# Antibody Fv edits against a DUF424 family protein

The target is a DUF424 family protein from a Candidatus Woesearchaeota archaeon.

Target sequence: MIVKEHRHPDGKIVLAVCDSDLVGKKFEEGDKQLNLASSFYKGSEQEDLTVGDMMRNSDSVSIVGPKAIQLGLNEGIIEQESILTIAGIPYATTPLEKDI

Starting Fv, with each chain numbered sequentially: VH: QVQLQQSDAELVKPGASVKISCKASGYNFTLRNLHWAKQKPEQGLEWIGYINTFRGYAKYNEKFKGKATLTADKSSSTAYMQLNSLTSEDSAVYFCKRFNYGHWGQGTTLTVSS VL: DIQMTQSPASLSVSVGETVTITCRASENINNFLAWYQQKQGKSPQLLVYAASNLADGVPSRFSGSGSGTQYSLKINSLQSEDFGSYYCQHTKNYPYTFGGGTRLEIK

A model of the two together, with the target as the first chain:
């Protein structure tokens, strides 16, 4: 999976996670869009277990794609009812409890 | 208020096993990894590993594979570290801590004495 | 594994002096670095997270700085309560190794 850590000056970490084959694409459904060509998803390849650890070490996650979503479910970060779709592409965004 | 309450100090003989507990409160136990560290006098802190408290799987520093076993009980919000085949080199204070920067337990002193 | 080299190992100083403790990582850790203070007989306490952010309740005489592979903790106008041990730890990826520690002693 492709992941990007977005580090803010206040120490907050937002993790972008996307299936590797979806990075660089755009999807539209009616007035809704999913822009995976954005620099927000422009990261590096990481193994699934490493990505799971990075999710649990983040302040929030933005997860896109069937493989990335399944990892989020397996890690208990997201629940089935929080998954949305655009053009058949599953995605979810969730905050995590602050570490400090 | 996040709290990590560790079990009491242990005095054990070489070759025995010990199980140290870390009871969490004040947060959702299953959303954060719980880490363990060892501290010997004069040798500083060593990272042992973490437990994924939702899935129940652990990752270990290679130095502690076979020595330490990490588990978690979701229903009691308690993590455990078992140390096997104890020697004097295992005498230390052991800490649990939440996440990377998170709160620390008070420490559990292990003394392995013949 | 990422190695953390912390220096000095010990330091003998007087109240009111300024102290700098350094940690060098064997590779870029992208500011995923924490500083802890440990008083004798106590658990470590977070001072600085994400290289430069003070934890709540930490006096402003403490500051963290650095990037890439080089990081520092600075203590201005040292107070008597600041004596003890200091550790850095990287949190970029496992194993999340600690620096060797710095014992700060009264001169």
């Amino acid at each position: 999976m492709i992941v990007k850590e977005h580090r803010h000056p206040d120490g907050k970490i937002v993790l972008a996670v996307c299936d590797s084959d979806l990075v660089g694409k755009k999807f539209e459904e009616g007035d809704k869009q999913l822009n995976l060509a954005s620099s927000f998803y422009k990261g590096s390849e990481q193994e699934d277990l490493t990505v799971g650890d990075m999710m649990r070490n983040s302040d929030s996650v933005s997860i896109v794609g069937p493989k990335a979503i399944q990892l989020g479910l397996n890690e208990g970060i997201i629940e089935q009812e929080s998954i949305l779709t655009i053009a058949g592409i599953p995605y979810a965004t969730t905050p995590l409890e602050k570490d400090i | 208020q996040v709290q990590l309450q560790q079990s009491d100090a242990e005095l054990v003989k070489p070759g025995a096993s010990v199980k140290i507990s870390c009871k969490a409160s004040g947060y959702n136990f299953t959303l954060r990894n719980l880490h363990w560290a060892k501290q010997k006098p004069e040798q500083g802190l060593e990272w042992i590993g973490y437990i994924n408290t939702f899935r129940g799987y652990a990752k270990y520093n290679e130095k502690f594979k076979g020595k330490a076993t990490l588990t978690a009980d979701k229903s009691s919000s308690t993590a455990y570290m078992q140390l096997n085949s104890l020697t004097s080199e295992d005498s230390a204070v052991y800490f649990c801590k939440r996440f990377n920067y998170g709160h620390w337990g008070q420490g559990t002193t292990l003394t392995v004495s013949s | 594994d990422i190695q953390m080299t912390q220096s000095p190992a010990s330091l003998s100083v007087s109240v009111g002096e300024t102290v700098t403790i350094t940690c060098r990582a064997s590779e870029n850790i992208n500011n995923f670095l924490a500083w802890y203070q440990q008083k004798q007989g106590k658990s470590p306490q977070l001072l600085v997270y994400a290289a430069s952010n003070l934890a709540d309740g930490v006096p402003s005489r403490f500051s963290g700085s650095g990037s890439g592979t080089q990081y520092s903790l600075k203590i201005n106008s040292l107070q008597s309560e600041d004596f003890g041990s200091y550790y850095c730890q990287h949190t970029k990826n496992y194993p999340y190794t600690f620096g060797g520690g710095t014992r700060l002693e009264i001169k």

All structures and binding effects here are computed predictions, not measurements.

## The heavy-chain loops around target Asp53 and Arg56

The first variant combines heavy-chain Asn33→Leu (CDR-H1), heavy-chain Phe99→Leu (CDR-H3) and light-chain Tyr94→Leu (CDR-L3), and it greatly outperforms the starting design in silico. Heavy-chain position 33 gives up a hydrogen bond to target Arg56 but now packs against both that residue and Asp53, on the same helix. The other two leucines touch the target less than the rings they replace. The pose shifts, giving heavy-chain Arg32 a salt bridge to target Glu97, while heavy-chain Arg98 loses its bridge to target Asp99. No single edit can take the credit, and all three enter the working design.

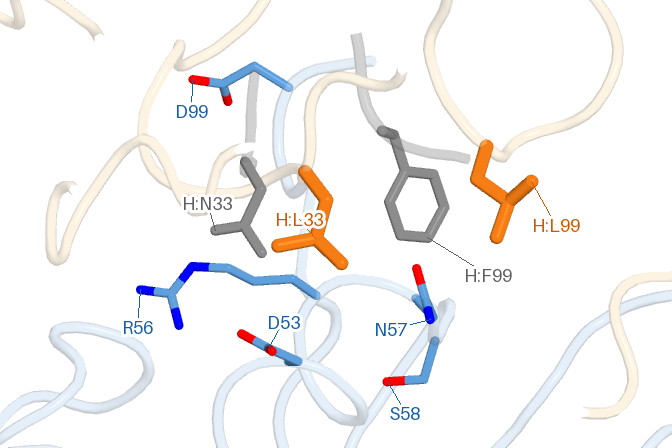
Heavy-chain Asn33→Leu and Phe99→Leu near target Asp53, Arg56 and Asn57, with old side chains gray, new ones orange and target residues blue. In every panel, a dashed line is a polar contact in that particular model; the text goes by what most predictions agree on, which may be fewer bonds.

Heavy-chain Leu31→Phe with Leu33→Pro, both in CDR-H1, is predicted to be severely damaging. The model cannot place this variant reliably. Proline may distort the loop that packs on target Asp53 and Arg56, or phenylalanine may crowd a spot where leucine only grazed the target.

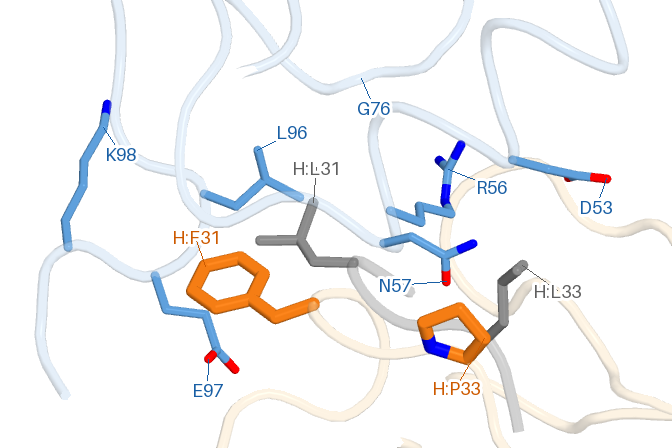
Heavy-chain Leu31→Phe and Leu33→Pro, laid onto the earlier pose near target Asp53, Arg56 and Leu96.

With heavy-chain Tyr27→Phe and Leu31→Ile, also in CDR-H1, the variant is less likely to bind, by the model. Position 27 moves its faint contact from target Glu97 to Ile100, and position 31 still only brushes the target. These small changes do not explain the decline.

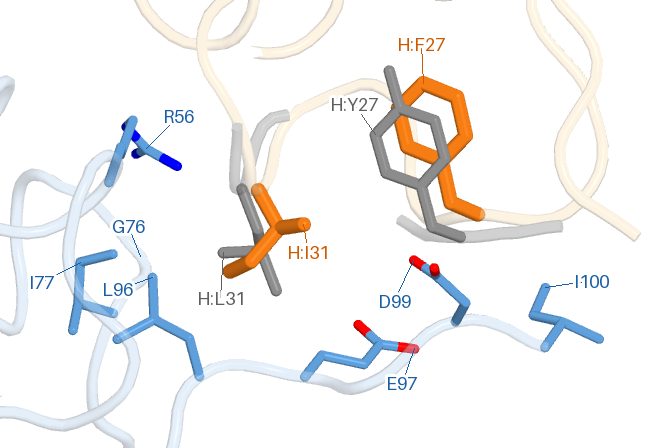
Heavy-chain Leu31→Ile and Tyr27→Phe near target Arg56, Glu97 and Ile100.

Heavy-chain Asn52→Gln, in CDR-H2, is predicted to destabilize the complex sharply. The asparagine hydrogen-bonds to target Asp53 and lies against Arg56, whereas the variant has no dependable pose. Glutamine offers the same amide one carbon farther out, so reach probably matters here.

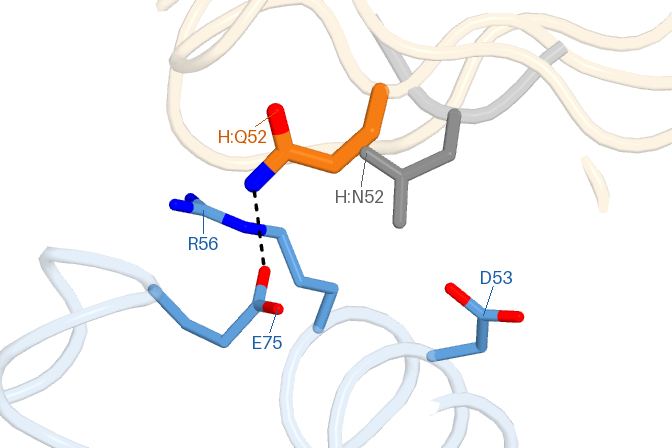
Heavy-chain Asn52→Gln with target Asp53, Arg56 and Glu75.

## CDR-H3 and the target's C-terminal tail

Heavy-chain Leu99→Ser is predicted to be advantageous. Leucine only skimmed target Asn57, while serine hydrogen-bonds to target Asp99. Heavy-chain Arg32 also reaches Asp99 and exchanges its salt bridge with target Glu97 for a bond to that residue's backbone. A small hydroxyl plausibly suits this acidic tail better than a hydrocarbon does. The serine joins the working design.

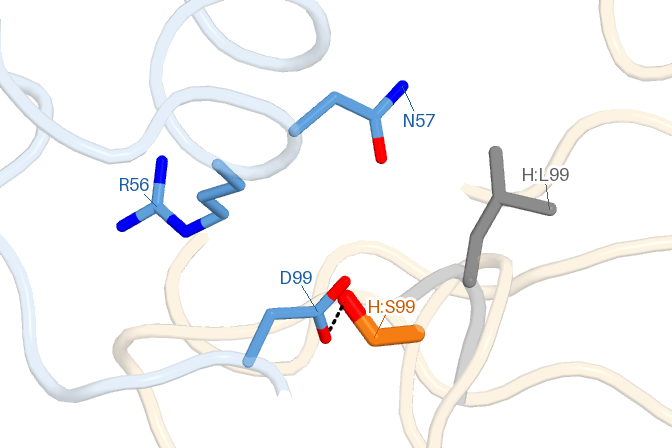
Heavy-chain Leu99→Ser with target Arg56, Asn57 and Asp99.

Next door, heavy-chain Asn100→Arg is predicted to be tolerated, with no clear gain. The arginine turns a light touch on target Asn57 into a hydrogen bond to its backbone, but heavy-chain Lys59 loses a salt bridge to target Asp53. The changes may offset each other, and the working design keeps asparagine.

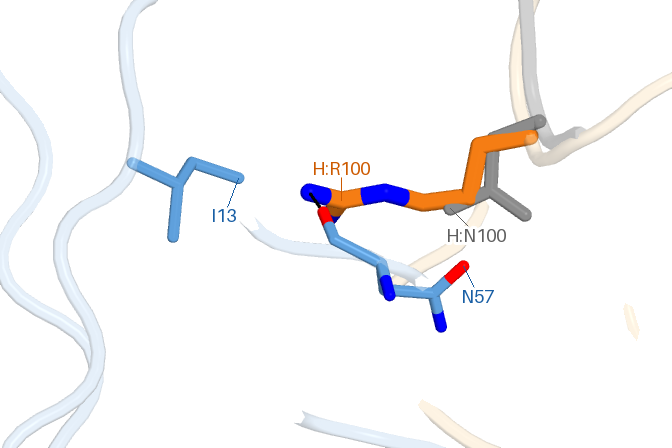
Heavy-chain Asn100→Arg with target Ile13 and Asn57.

The heavy-chain Arg98→Val variant underperforms in silico. Arginine donates hydrogen bonds to the backbone of target Lys98 and Asp99, which a short, nonpolar valine cannot do. Heavy-chain Arg32 and Ser99 also lose their contacts with target Asp99, suggesting that the arginine holds the tail in place for its neighbours.

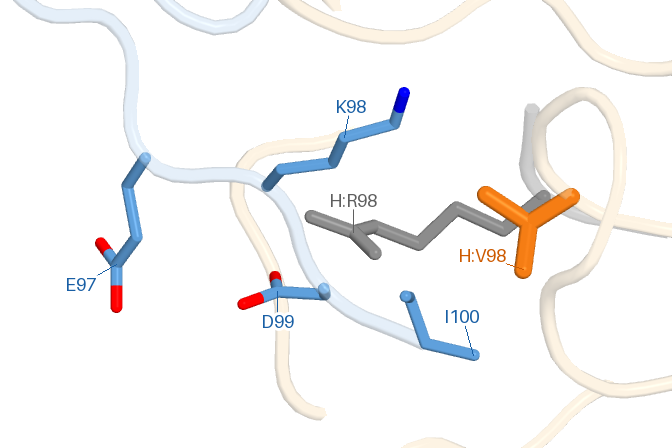
Heavy-chain Arg98→Val beside target Glu97 through Ile100.

Combining heavy-chain Tyr50→Met (CDR-H2) with Arg98→Ile and Tyr101→Arg (CDR-H3) makes the variant far less likely to bind, by the model. Methionine lacks the hydroxyl that bonded to target Asp53, and isoleucine lets go of the tail. Heavy-chain Arg101 forms a salt bridge with target Asp59, apparently too little to compensate.

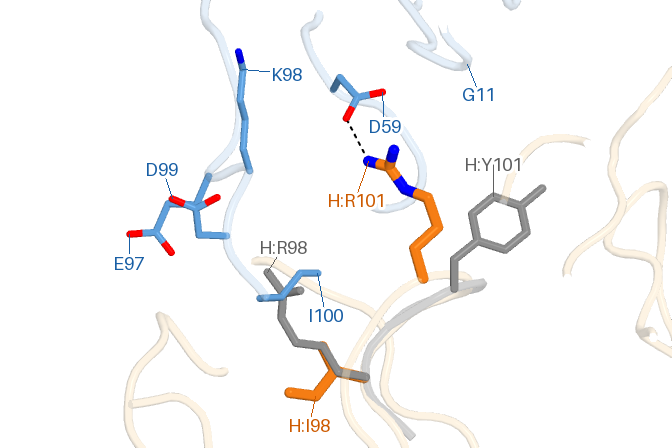
Heavy-chain Arg98→Ile and Tyr101→Arg near target Asp59, Lys98 and Asp99.

Heavy-chain Arg32→Phe (CDR-H1), Tyr57→Ile (CDR-H2) and Arg98→Leu together are predicted to be highly damaging. No convincing pose emerges. The edits remove the side chain that bonded to the backbone of target Arg56, Ser58 and Glu97, the ring resting on target Leu49, and the arginine holding the tail. Losing both arginines is a likely cause, though the effects cannot be separated.

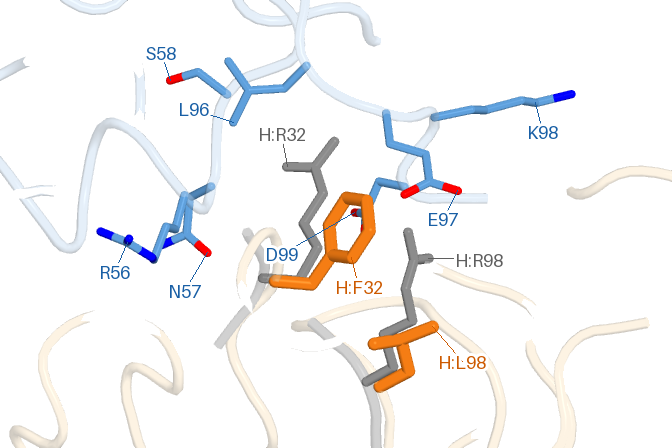
Heavy-chain Arg32→Phe and Arg98→Leu, laid onto the earlier pose near target Arg56, Ser58, Glu97 and Asp99.

## CDR-H1 and CDR-H2 along the target helix

On its own, heavy-chain Leu33→Met underperforms by a wide margin in silico. Methionine packs against target Asp53 and Arg56 just as leucine does, so the contacts leave the drop unexplained.

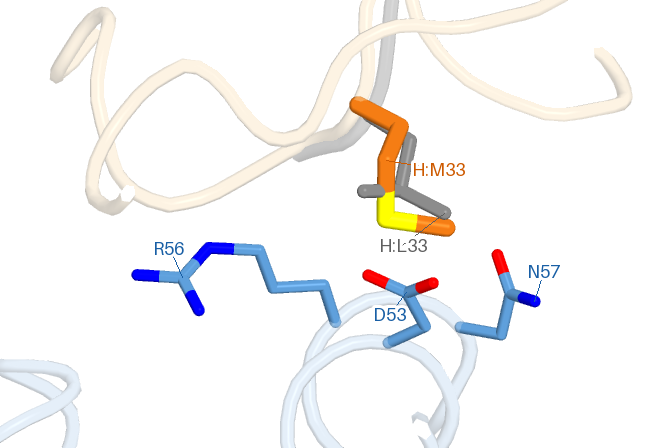
Heavy-chain Leu33→Met with target Asp53, Arg56 and Asn57.

The pair heavy-chain Leu33→His and Tyr50→Lys is predicted to destabilize the complex strongly. Both original residues pack on target Asp53, and the tyrosine also hydrogen-bonds to it. Lysine could in principle pair with that aspartate, yet the model settles on no pose. A complementary charge may be of little use without the right geometry.

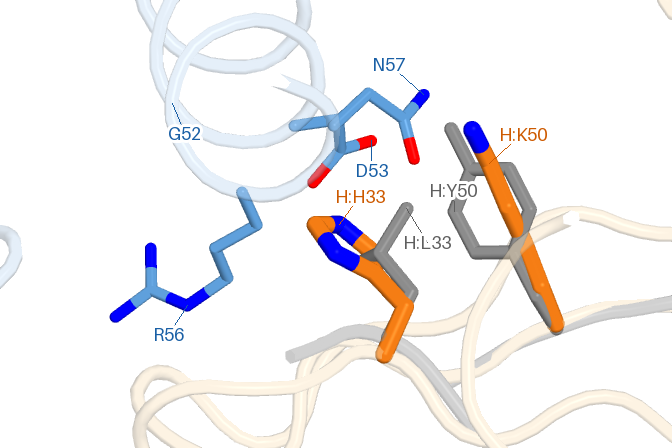
Heavy-chain Leu33→His and Tyr50→Lys, laid onto the earlier pose near target Asp53, Arg56 and Asn57.

Heavy-chain Gly26→Val with Leu31→Ile, both in CDR-H1, performs about as well as the working design in silico. Position 26 stays clear of the target. Heavy-chain Ile31 now makes a backbone hydrogen bond to target Arg56 and packs on Glu97, while heavy-chain Arg98 loses its bond to target Asp99. Neither edit is kept. The result hints that the earlier decline with this isoleucine involved its partner edit, heavy-chain Tyr27→Phe.

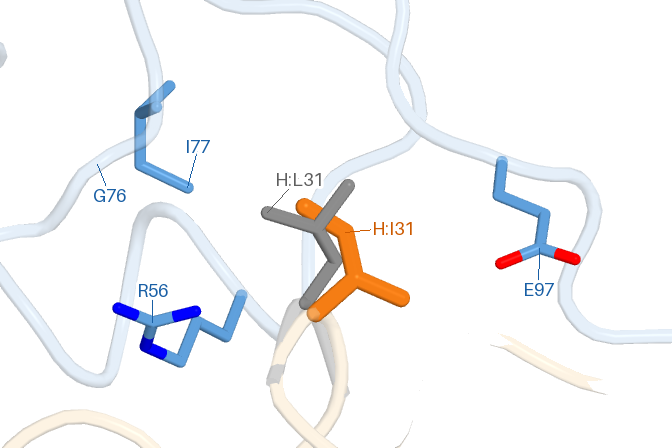
Heavy-chain Leu31→Ile with target Arg56, Gly76, Ile77 and Glu97.

A variant carrying heavy-chain Tyr27→Lys and Arg32→Lys is much less likely to bind, by the model. Its placement is uncertain. Lysine keeps the charge at position 32, but probably cannot span the backbone of target Arg56, Ser58 and Glu97 as the broad guanidinium does. Losing the tyrosine, which scarcely meets the target, could also disturb the loop.

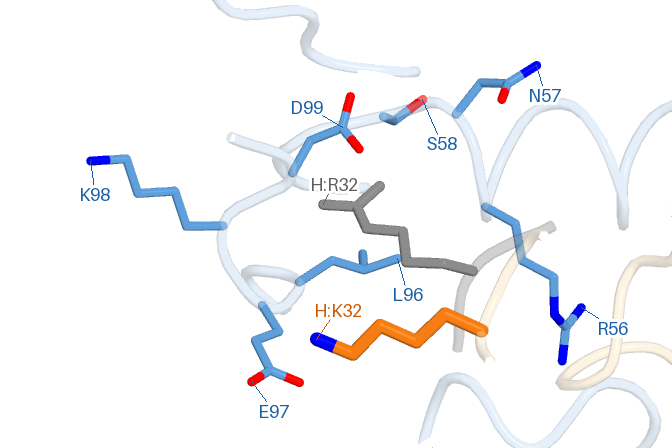
Heavy-chain Arg32→Lys, laid onto the earlier pose near target Arg56, Ser58 and Glu97.

## The light chain and the neighbouring heavy-chain loops

Heavy-chain Tyr57→Phe and Arg98→Leu, together with light-chain Asn31→Thr (CDR-L1), are predicted to be very damaging. The model finds no trustworthy arrangement. The light-chain asparagine had no lasting target contact, and phenylalanine retains a ring that could pack on target Leu49. Suspicion therefore falls on losing the arginine, as every variant without it does worse.

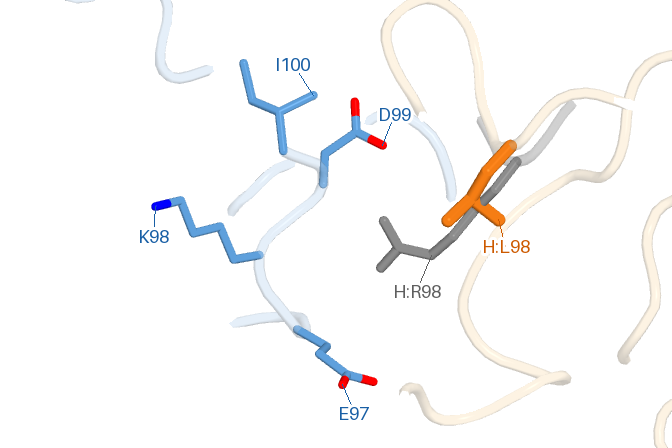
Heavy-chain Arg98→Leu, laid onto the earlier pose beside target Glu97 through Ile100.

Pairing heavy-chain Tyr50→Ala with light-chain Asn53→Tyr (CDR-L2) gives a variant that badly underperforms in silico. It too lacks a credible pose. Alanine removes both the ring and the hydroxyl that met target Asp53, while the new tyrosine adds bulk where asparagine lay against target Asp10. Either could be responsible.

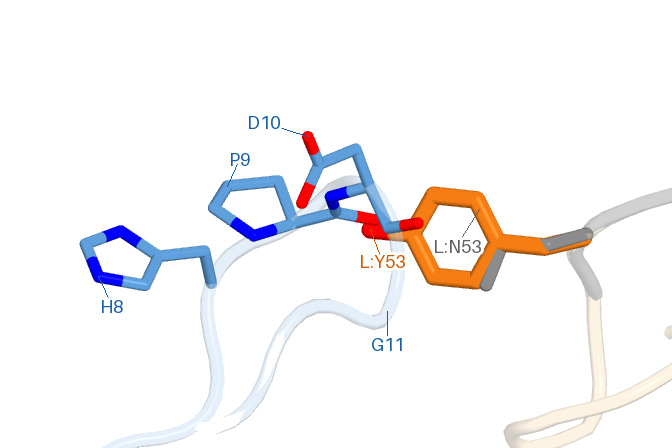
Light-chain Asn53→Tyr, laid onto the earlier pose beside target His8 through Gly11.

Heavy-chain Tyr57→Phe and Tyr101→Asn, with light-chain framework Tyr49→Leu, are predicted to be tolerated, leaving performance about level. The phenylalanine still packs on target Leu49, and the asparagine remains marginal to the tail. The leucine gives up a hydrogen bond to the backbone of target Asp10 but packs on target Gly11 and Ile100. None of the three hydroxyls appears essential, and the working design is unchanged.

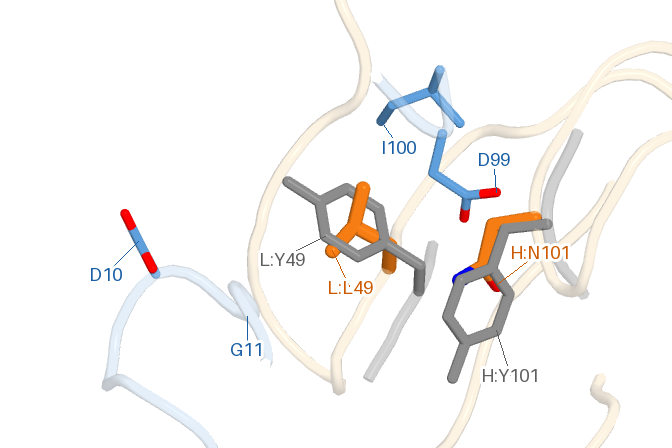
Light-chain Tyr49→Leu and heavy-chain Tyr101→Asn near target Asp10, Gly11, Asp99 and Ile100.

## The target's aspartates

Heavy-chain Leu33→Arg with Asn100→Arg is predicted to stabilize the complex. Where leucine only packed, heavy-chain Arg33 forms a salt bridge with target Asp53 and a hydrogen bond with Asn57. Heavy-chain Arg100 now bridges target Asp59 and Asp99, bonds to the backbone of Gly11, and packs on Ile13 and Asn57. Because Asn100→Arg alone changed little, the gain seems to require Arg33, which may help seat the second arginine but is never tested without it. Both edits enter the working design.

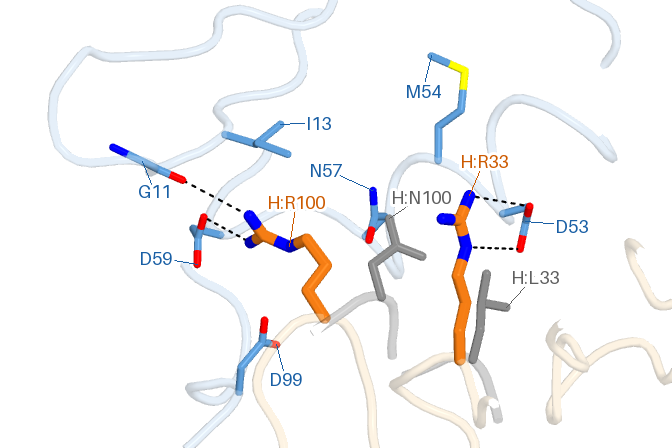
Heavy-chain Asn100→Arg and Leu33→Arg among target Asp53, Asn57, Asp59 and Asp99.

## What the target asks of a binder

That variant is the best overall. It has a confidently modelled interface and far outperforms the start in silico, carrying heavy-chain Asn33→Arg, Phe99→Ser and Asn100→Arg, plus light-chain Tyr94→Leu.

Final sequence: VH: QVQLQQSDAELVKPGASVKISCKASGYNFTLRRLHWAKQKPEQGLEWIGYINTFRGYAKYNEKFKGKATLTADKSSSTAYMQLNSLTSEDSAVYFCKRSRYGHWGQGTTLTVSS VL: DIQMTQSPASLSVSVGETVTITCRASENINNFLAWYQQKQGKSPQLLVYAASNLADGVPSRFSGSGSGTQYSLKINSLQSEDFGSYYCQHTKNLPYTFGGGTRLEIK

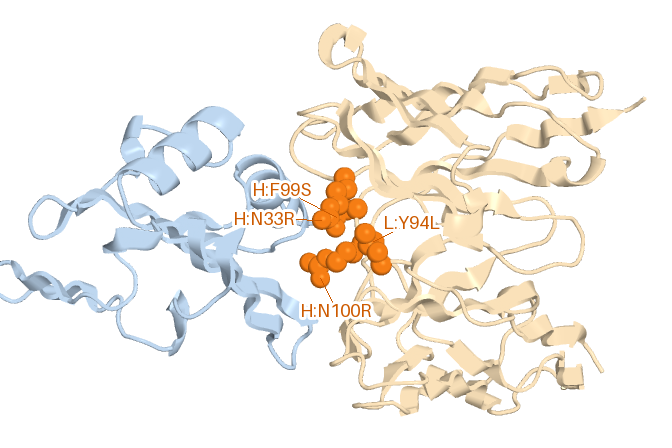
The whole final complex, with the target pale blue, the binder pale orange and side chains that differ from the start as orange spheres.

The predictions favor a heavy chain that supplies positive charge and well-placed hydrogen bonds. At target Asp53, they favor heavy-chain Arg33, the short amide of Asn52 and probably Tyr50, whose replacements all came with other edits. At the tail and the adjoining target Asp59, they favor heavy-chain Arg98, a small hydroxyl at position 99, and Arg100 when Arg33 is present. Heavy-chain Arg32, bonded to the backbone of target Arg56, Ser58 and Glu97, also looks worth preserving, though it is never edited alone.

Around this core, heavy-chain Arg55 pairs with target Glu75, heavy-chain Phe54 and light-chain Phe32 provide aromatic packing, and light-chain Tyr49 rests on target Ile100. There appears to be some latitude at heavy-chain positions 26, 57 and 101 and light-chain position 49.

The clearest changes to avoid, by the model, are aliphatic residues at heavy-chain position 98, glutamine at 52 and methionine at 33. The last two show that even a conservative edit can carry a large predicted cost near target Asp53 and Arg56.